# Minibinder design against a Desulfomicrobium hemerythrin-like protein

The target is a hemerythrin-like metal-binding protein from Desulfomicrobium.

Target sequence: MNKKIVWDQSFETNIPEVDTQHQRLVEIIGTLADGIGCASMDDLQAVLAQLKEYAQYHFRTEETIMDAAGYADLAEHRDEHLAFVDQLQLFDLDIILASEGLAWDMYHFLSGWLTNHILVVDKKFSTSLSV

Starting binder sequence: MTPDEKGFEAYAAFLMDFFEKNGASERSKNYLRALRAHFRQYMAENPDLPPERDKIKVAIYEQALDKGLARVRKELAAQ

All structures and all gains or losses in binding described here are computed predictions, and none has been checked by measurement.

## Binder helices 2 and 3

The first mutant, R27K/Y61L/K67R, swaps basic residues in binder helices 2 and 3 and replaces a helix 3 tyrosine with leucine. The starting design is the reference, and it cannot be placed reliably on the target, so the old residues have no known partners. The predicted effect on binding is negative. The mutant cannot be placed either, leaving no contacts to explain the drop.

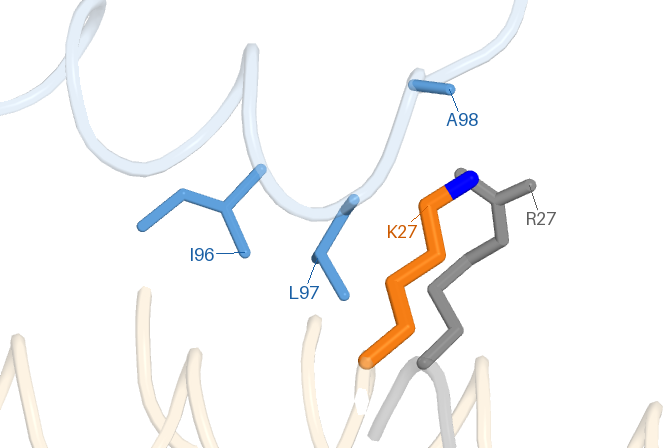
R27K beside target I96, L97 and A98, with the old side chain in gray, the new one in orange and target residues in blue. Each close-up shows one of several predicted models, with close polar atoms joined by dashes; only those that persist from model to model count as bonds in the text.

R53A/A64T/R71E removes two arginines from helix 3 and adds a threonine between them, again at sites without known partners. Against the reference, predicted binding is weaker. The binder becomes more negative, but its position remains uncertain and the cause is unclear.

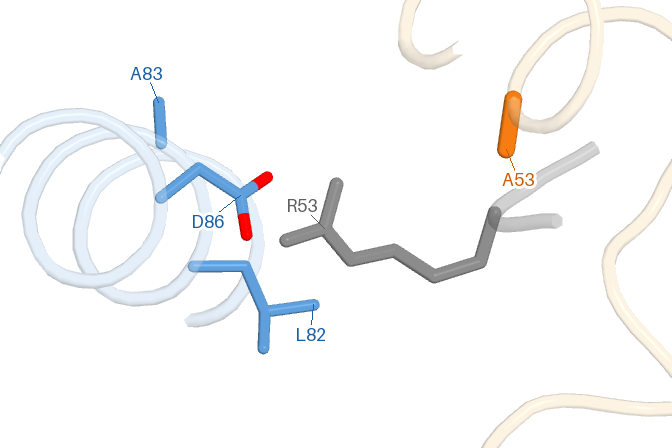
R53A near target L82, A83 and D86.

L35R/Y42L/R71P alters two hydrophobic helix 2 residues and an arginine in helix 3, none with an established contact. This mutant is predicted to associate less readily than the reference. No dependable complex emerges. Proline tends to disrupt helices and arginine is costly to bury, so either could contribute.

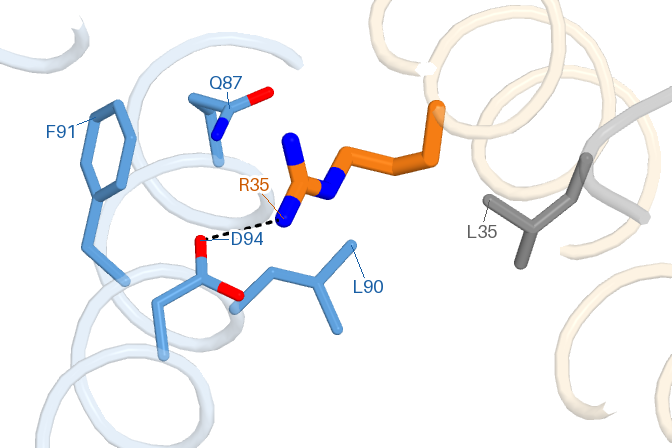
L35R near target Q87, L90, F91 and D94, with the old binder superimposed on the new pose.

R27E/R71Q replaces two arginines, whose partners are still unknown, with an acid and a neutral amide. The expected effect on binding is neutral. The binding mode stays unresolved, and the starting design remains the reference.

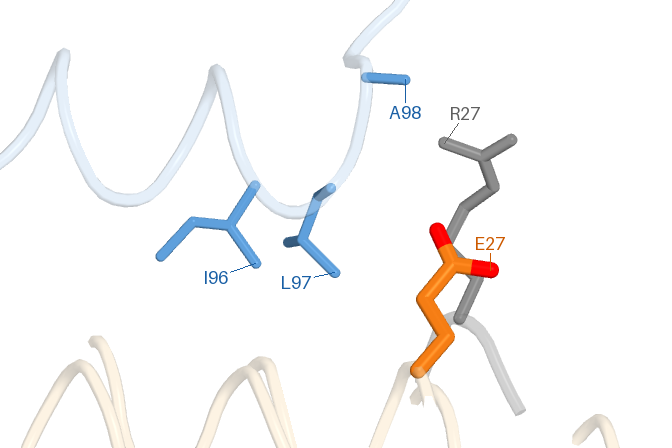
R27E beside target I96, L97 and A98.

R53V/A64S/R71Q takes two arginines out of helix 3 and gives position 64 a hydroxyl, all at sites with no assigned contacts. Compared with the reference, predicted binding is stronger, and this mutant becomes the new reference. A well-defined complex now appears: Q71 rests against target L97, S64 grazes target L90, and V53 has no lasting partner. Losing long, charged side chains may let the helix settle against the target's leucines. That is an incomplete explanation, since R53A/A64T/R71E removes the same arginines without benefit.

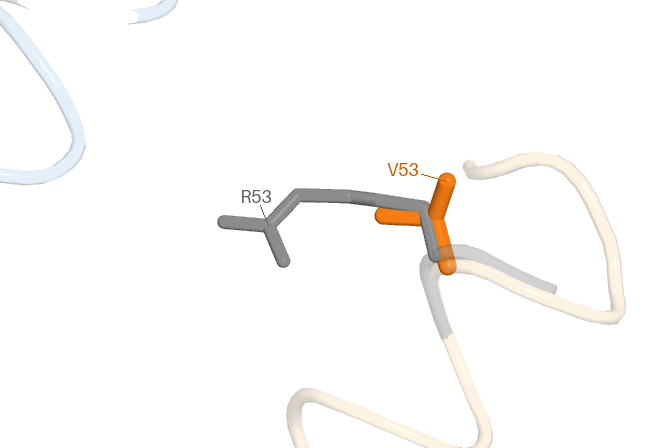
R53V, with the old binder superimposed on the new pose and no target residue near enough to draw.

## Around target L97

R27Y/L35I/Q71M changes three residues facing a hydrophobic stretch of the target. Binder R27 lies against target I96 and L97, L35 against target L93, and Q71 against target L97. The mutant is predicted to associate far less readily than the reference, and its placement becomes uncertain. All three replacements could suit a nonpolar surface, so shape probably matters as well as hydrophobicity.

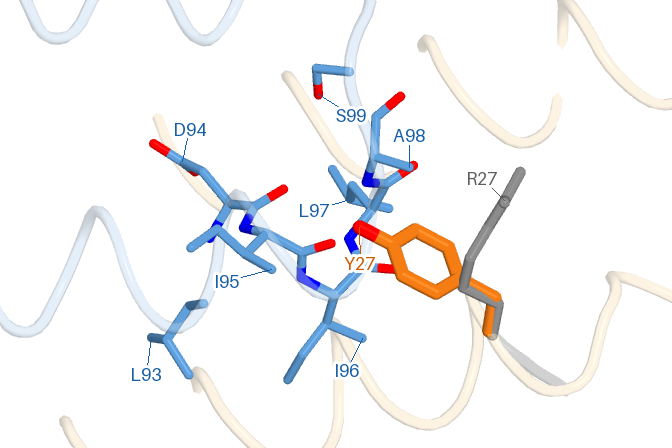
R27Y, superimposed on the earlier pose, beside target residues L93 through S99.

In R27K/K57H/G68A, the outgoing R27 covers target I96 and L97, K57 forms a salt bridge with target D86, and G68 just reaches target L97. The predicted effect on binding is positive, and all three changes are carried forward.

K27 donates a hydrogen bond to the backbone of target L97. H57 lies against target L82 and A83 and hydrogen-bonds to target D86, while A68 makes no consistent contact. Elsewhere, binder Y31 gains both packing and a hydrogen bond with target D94, and V53 meets target D79. The extra contacts plausibly explain the gain, and alanine may steady the helix better than glycine. No single change can take the credit, and R27K also appears in the unsuccessful first mutant.

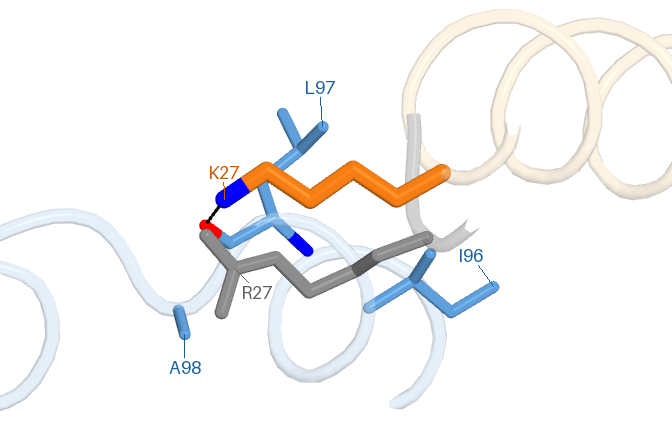
R27K beside target I96, L97 and A98.

## Along target D79 to L90

N46Q/V53E/Y61F alters binder N46, a loop residue that brushes target L82, along with V53, which sits against target D79, and Y61, which lies across target D86 and L90. Relative to the reference, predicted binding is much weaker, with no trustworthy complex. A glutamate facing target D79 would bring like charges together, although the longer loop residue or the missing tyrosine hydroxyl may also matter.

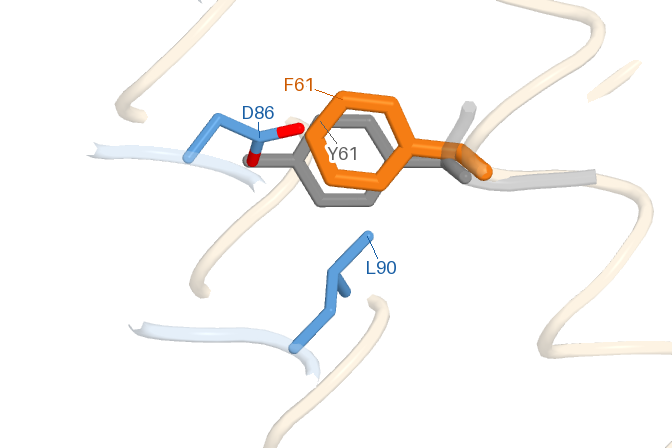
Y61F beside target D86 and L90.

H57V/Y61F/S64L makes one face of helix 3 less polar. In the reference, H57 touches target L82 and A83 and bonds to target D86, Y61 spans target D86 and L90, and S64 skims target L90. The mutant is expected to associate much less readily, and it has no clear position on the target. None of the new side chains can hydrogen-bond, which may leave target D86 covered but short of partners.

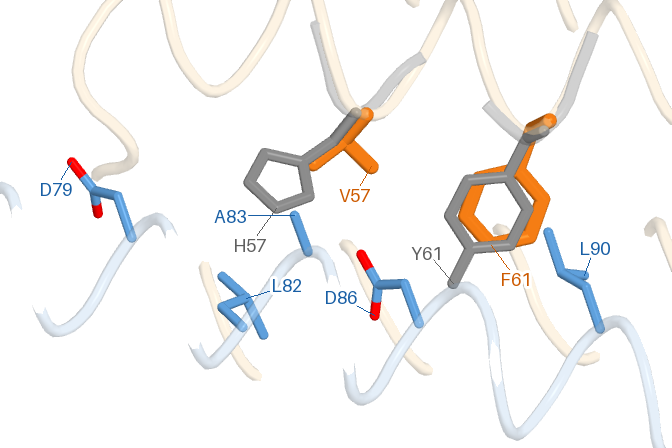
H57V and Y61F, superimposed on the earlier pose, near target D79, L82, A83, D86 and L90.

H57M/K67R/Q71N replaces the histidine bonded to target D86, the lysine that forms a salt bridge with target D94, and the glutamine against target L97. The predicted effect on binding is strongly negative, and the docking becomes unreliable. Methionine cannot stand in as a hydrogen-bond donor, arginine keeps the charge but alters its geometry, and asparagine may be too short to reach target L97.

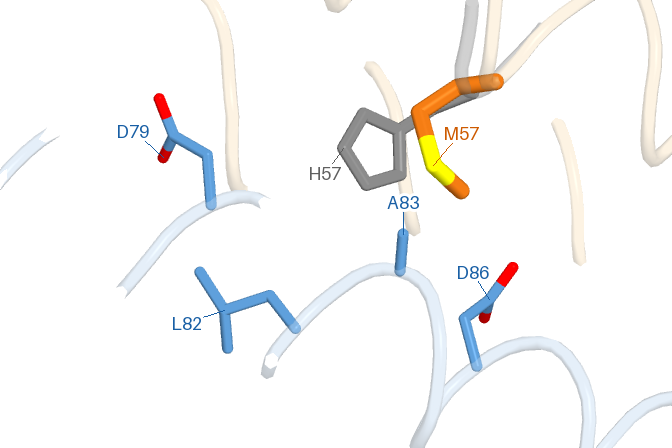
H57M near target D79, L82, A83 and D86.

## Target D94, L97 and the binder loop

K27F/N46L/Y61L puts nonpolar residues at three separate sites. Binder K27 bonds to the backbone of target L97, N46 lightly touches target L82, and Y61 rests on target D86 and L90. Against the reference, computed binding is far weaker, and the complex is no longer well defined. Phenylalanine cannot supply the lysine's hydrogen bond, and leucine at 61 offers target D86 nothing polar, either of which could contribute.

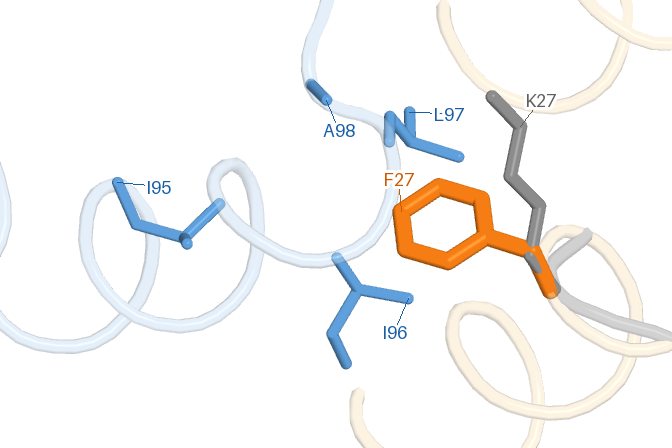
K27F, superimposed on the earlier pose, beside target I95, I96, L97 and A98.

K27V/Y31I changes two residues a turn apart in helix 2. K27 holds the backbone of target L97, while Y31 spreads over target L93, D94, I96 and L97 and hydrogen-bonds to that aspartate. The mutant is predicted to associate far less readily than the reference and cannot be placed with any certainty. Short, branched side chains probably lose both hydrogen bonds and much of the surface that the ring covers.

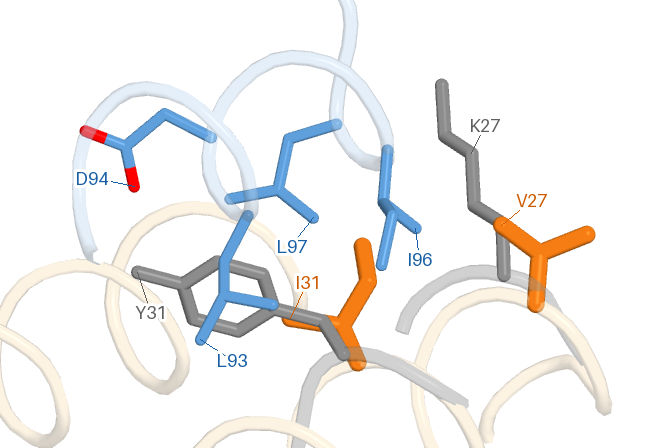
K27V and Y31I, superimposed on the earlier pose, near target L93, D94, I96 and L97.

L49F/K67E enlarges a binder loop residue at the fringe of target D79 and L82 and reverses the charge of the lysine paired with target D94. The expected effect on binding is strongly negative, with no settled binding mode. Turning a salt bridge into a repulsion is the likeliest cause, though the phenylalanine is not tested alone.

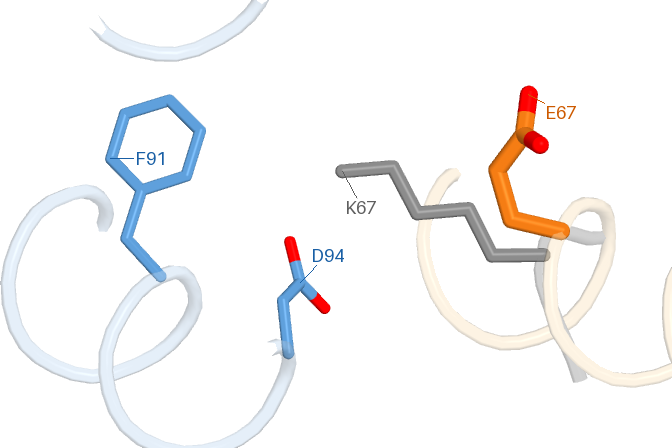
K67E, superimposed on the earlier pose, near target F91 and D94.

## The middle of helix 3

H57K/S64F restores the original lysine in place of the histidine that contacts target L82, A83 and D86, and puts a ring where serine grazes target L90. Compared with the reference, predicted binding is much weaker, and the binder's position is again uncertain. K57 is compatible with a well-defined complex in an earlier reference, so crowding by F64 is the stronger suspect.

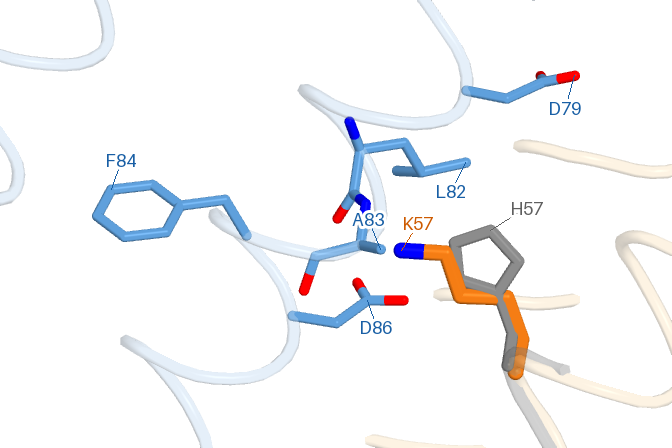
H57K, superimposed on the earlier pose, near target D79, L82, A83, F84 and D86.

Y42P/Y61T/S64Y alters Y42, which lightly contacts target D86 from helix 2, together with Y61 over target D86 and L90 and S64 at the edge of target L90. The mutant is modelled to associate far less readily than the reference and yields no credible complex. Proline may distort helix 2, and threonine covers less surface than tyrosine. Leucine, phenylalanine and tyrosine at 64 all appear in large predicted losses, hinting at limited room there.

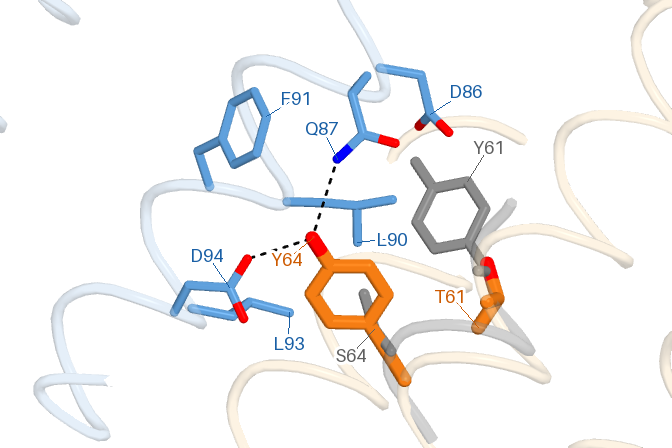
S64Y and Y61T near target D86, Q87, L90, F91, L93 and D94.

A34L/Y61H enlarges a helix 2 alanine that only skims target L93 and I96, and shrinks the ring lying over target D86 and L90. The predicted effect on binding is strongly positive, and this mutant becomes the reference.

L34 now sits against target L93. H61 keeps the contact with target L90 and adds a hydrogen bond to target D86. Binder H38 also bonds to that aspartate, while H57 gives up its own bond, and Y42 settles against target L82 and D86. Histidine probably suits position 61 because it offers a flat face to the leucine and a donor to the acid. Leucine at 34 likely fills space that alanine leaves open, but the two contributions cannot be separated.

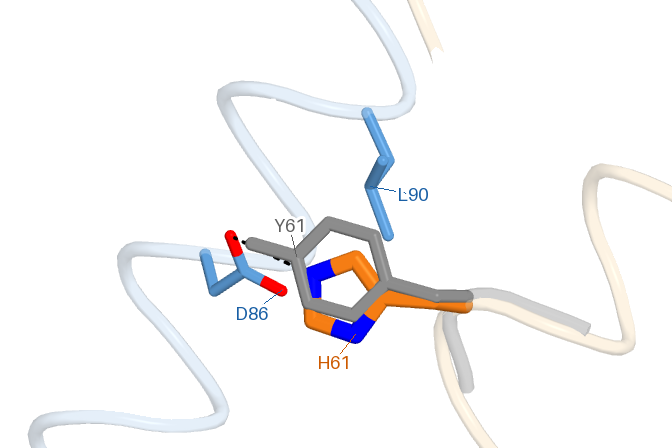
Y61H beside target D86 and L90.

F14G/I60E/E62D changes I60, which lies loosely near target A83, D86, Q87 and L90, plus F14 in helix 1 and E62 in helix 3, neither a regular target contact. Relative to the reference, predicted binding is weaker. G14 and D62 stay clear of the target, but E60 brings a negative charge close to target D86. Binder Y42 loses its packing with target L82 and D86, and H61 its packing with target L90. Repulsion may be loosening this region, and glycine could also destabilize the binder's fold.

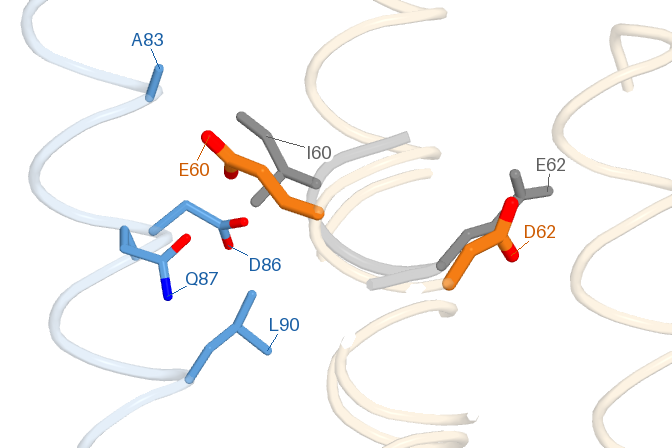
I60E and E62D near target A83, D86, Q87 and L90.

## Helix 2 against target L82 and L93

S28H/Y42L/R73E replaces S28, which brushes target L97, Y42, which lies against target L82 and D86, and R73, a helix 3 residue with no persistent target partner. The mutant is predicted to associate much less readily than the reference, and its placement is doubtful. Leucine may not cover what the tyrosine does, and histidine may crowd position 28.

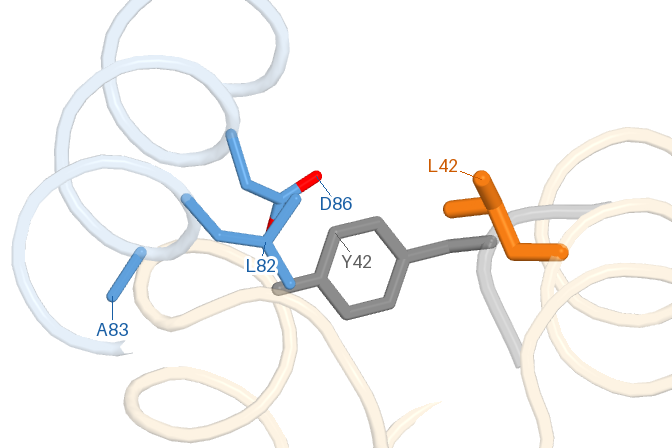
Y42L, superimposed on the earlier pose, near target L82, A83 and D86.

L34V/V53G/Q63M shortens L34, which rests on target L93, and V53, which rests on target D79, and replaces a glutamine at the edge of target Q87. The predicted effect on binding is strongly negative. The binder shifts, and none of the three new residues keeps a regular contact. Binder L35 also leaves target L93, and N46 leaves target L82. The smaller side chains probably remove support at two separate parts of the interface.

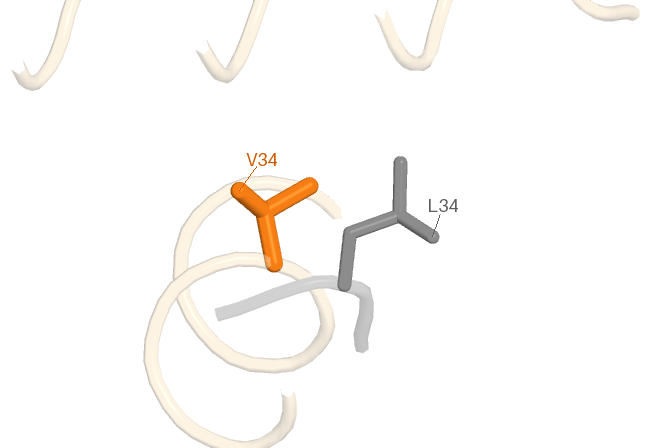
L34V, with the old binder superimposed on the new pose and no target residue near enough to draw.

## What the target wants from a binder

The best design overall is the reference established by A34L/Y61H. It differs from the start by R27K/A34L/R53V/K57H/Y61H/A64S/G68A/R71Q, has a confidently modelled interface, and is predicted to bind far better.

Final binder sequence: MTPDEKGFEAYAAFLMDFFEKNGASEKSKNYLRLLRAHFRQYMAENPDLPPEVDKIHVAIHEQSLDKALAQVRKELAAQ

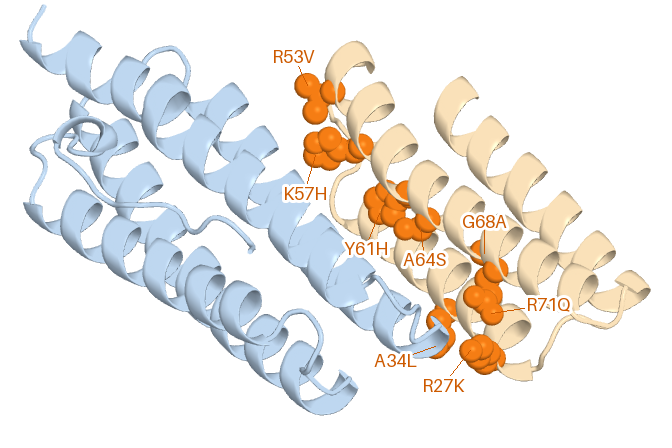
The whole final complex, with the target in pale blue, the binder in pale orange and side chains that differ from the start as orange spheres.

The predictions favor a binder that covers the target's exposed leucines while giving its aspartates polar partners. Since every mutant combines changes, the preferences at single positions are inferences.

At one end, target L93 favors leucines at binder 34 and 35. Tyrosine at 31 covers target L93, I96 and L97 and bonds to target D94, which also pairs with lysine at 67. Lysine at 27 reaches the backbone of target L97, and glutamine at 71 lies against that leucine.

In the middle, target D86 favors hydrogen-bond donors that can also pack: binder H38, which also meets target Q89 and L93, and H61, which also meets target L90. At the other end, binder Y42, N46 and H57 gather around target L82, and a compact, uncharged V53 rests against target D79.

The predictions argue against acids at binder 53, 60 and 67, all of which face target aspartates. They also disfavor bulk at 64, proline in the helices, smaller side chains at 31, 34, 42 and 53, and purely nonpolar replacements at 27, 57 and 61.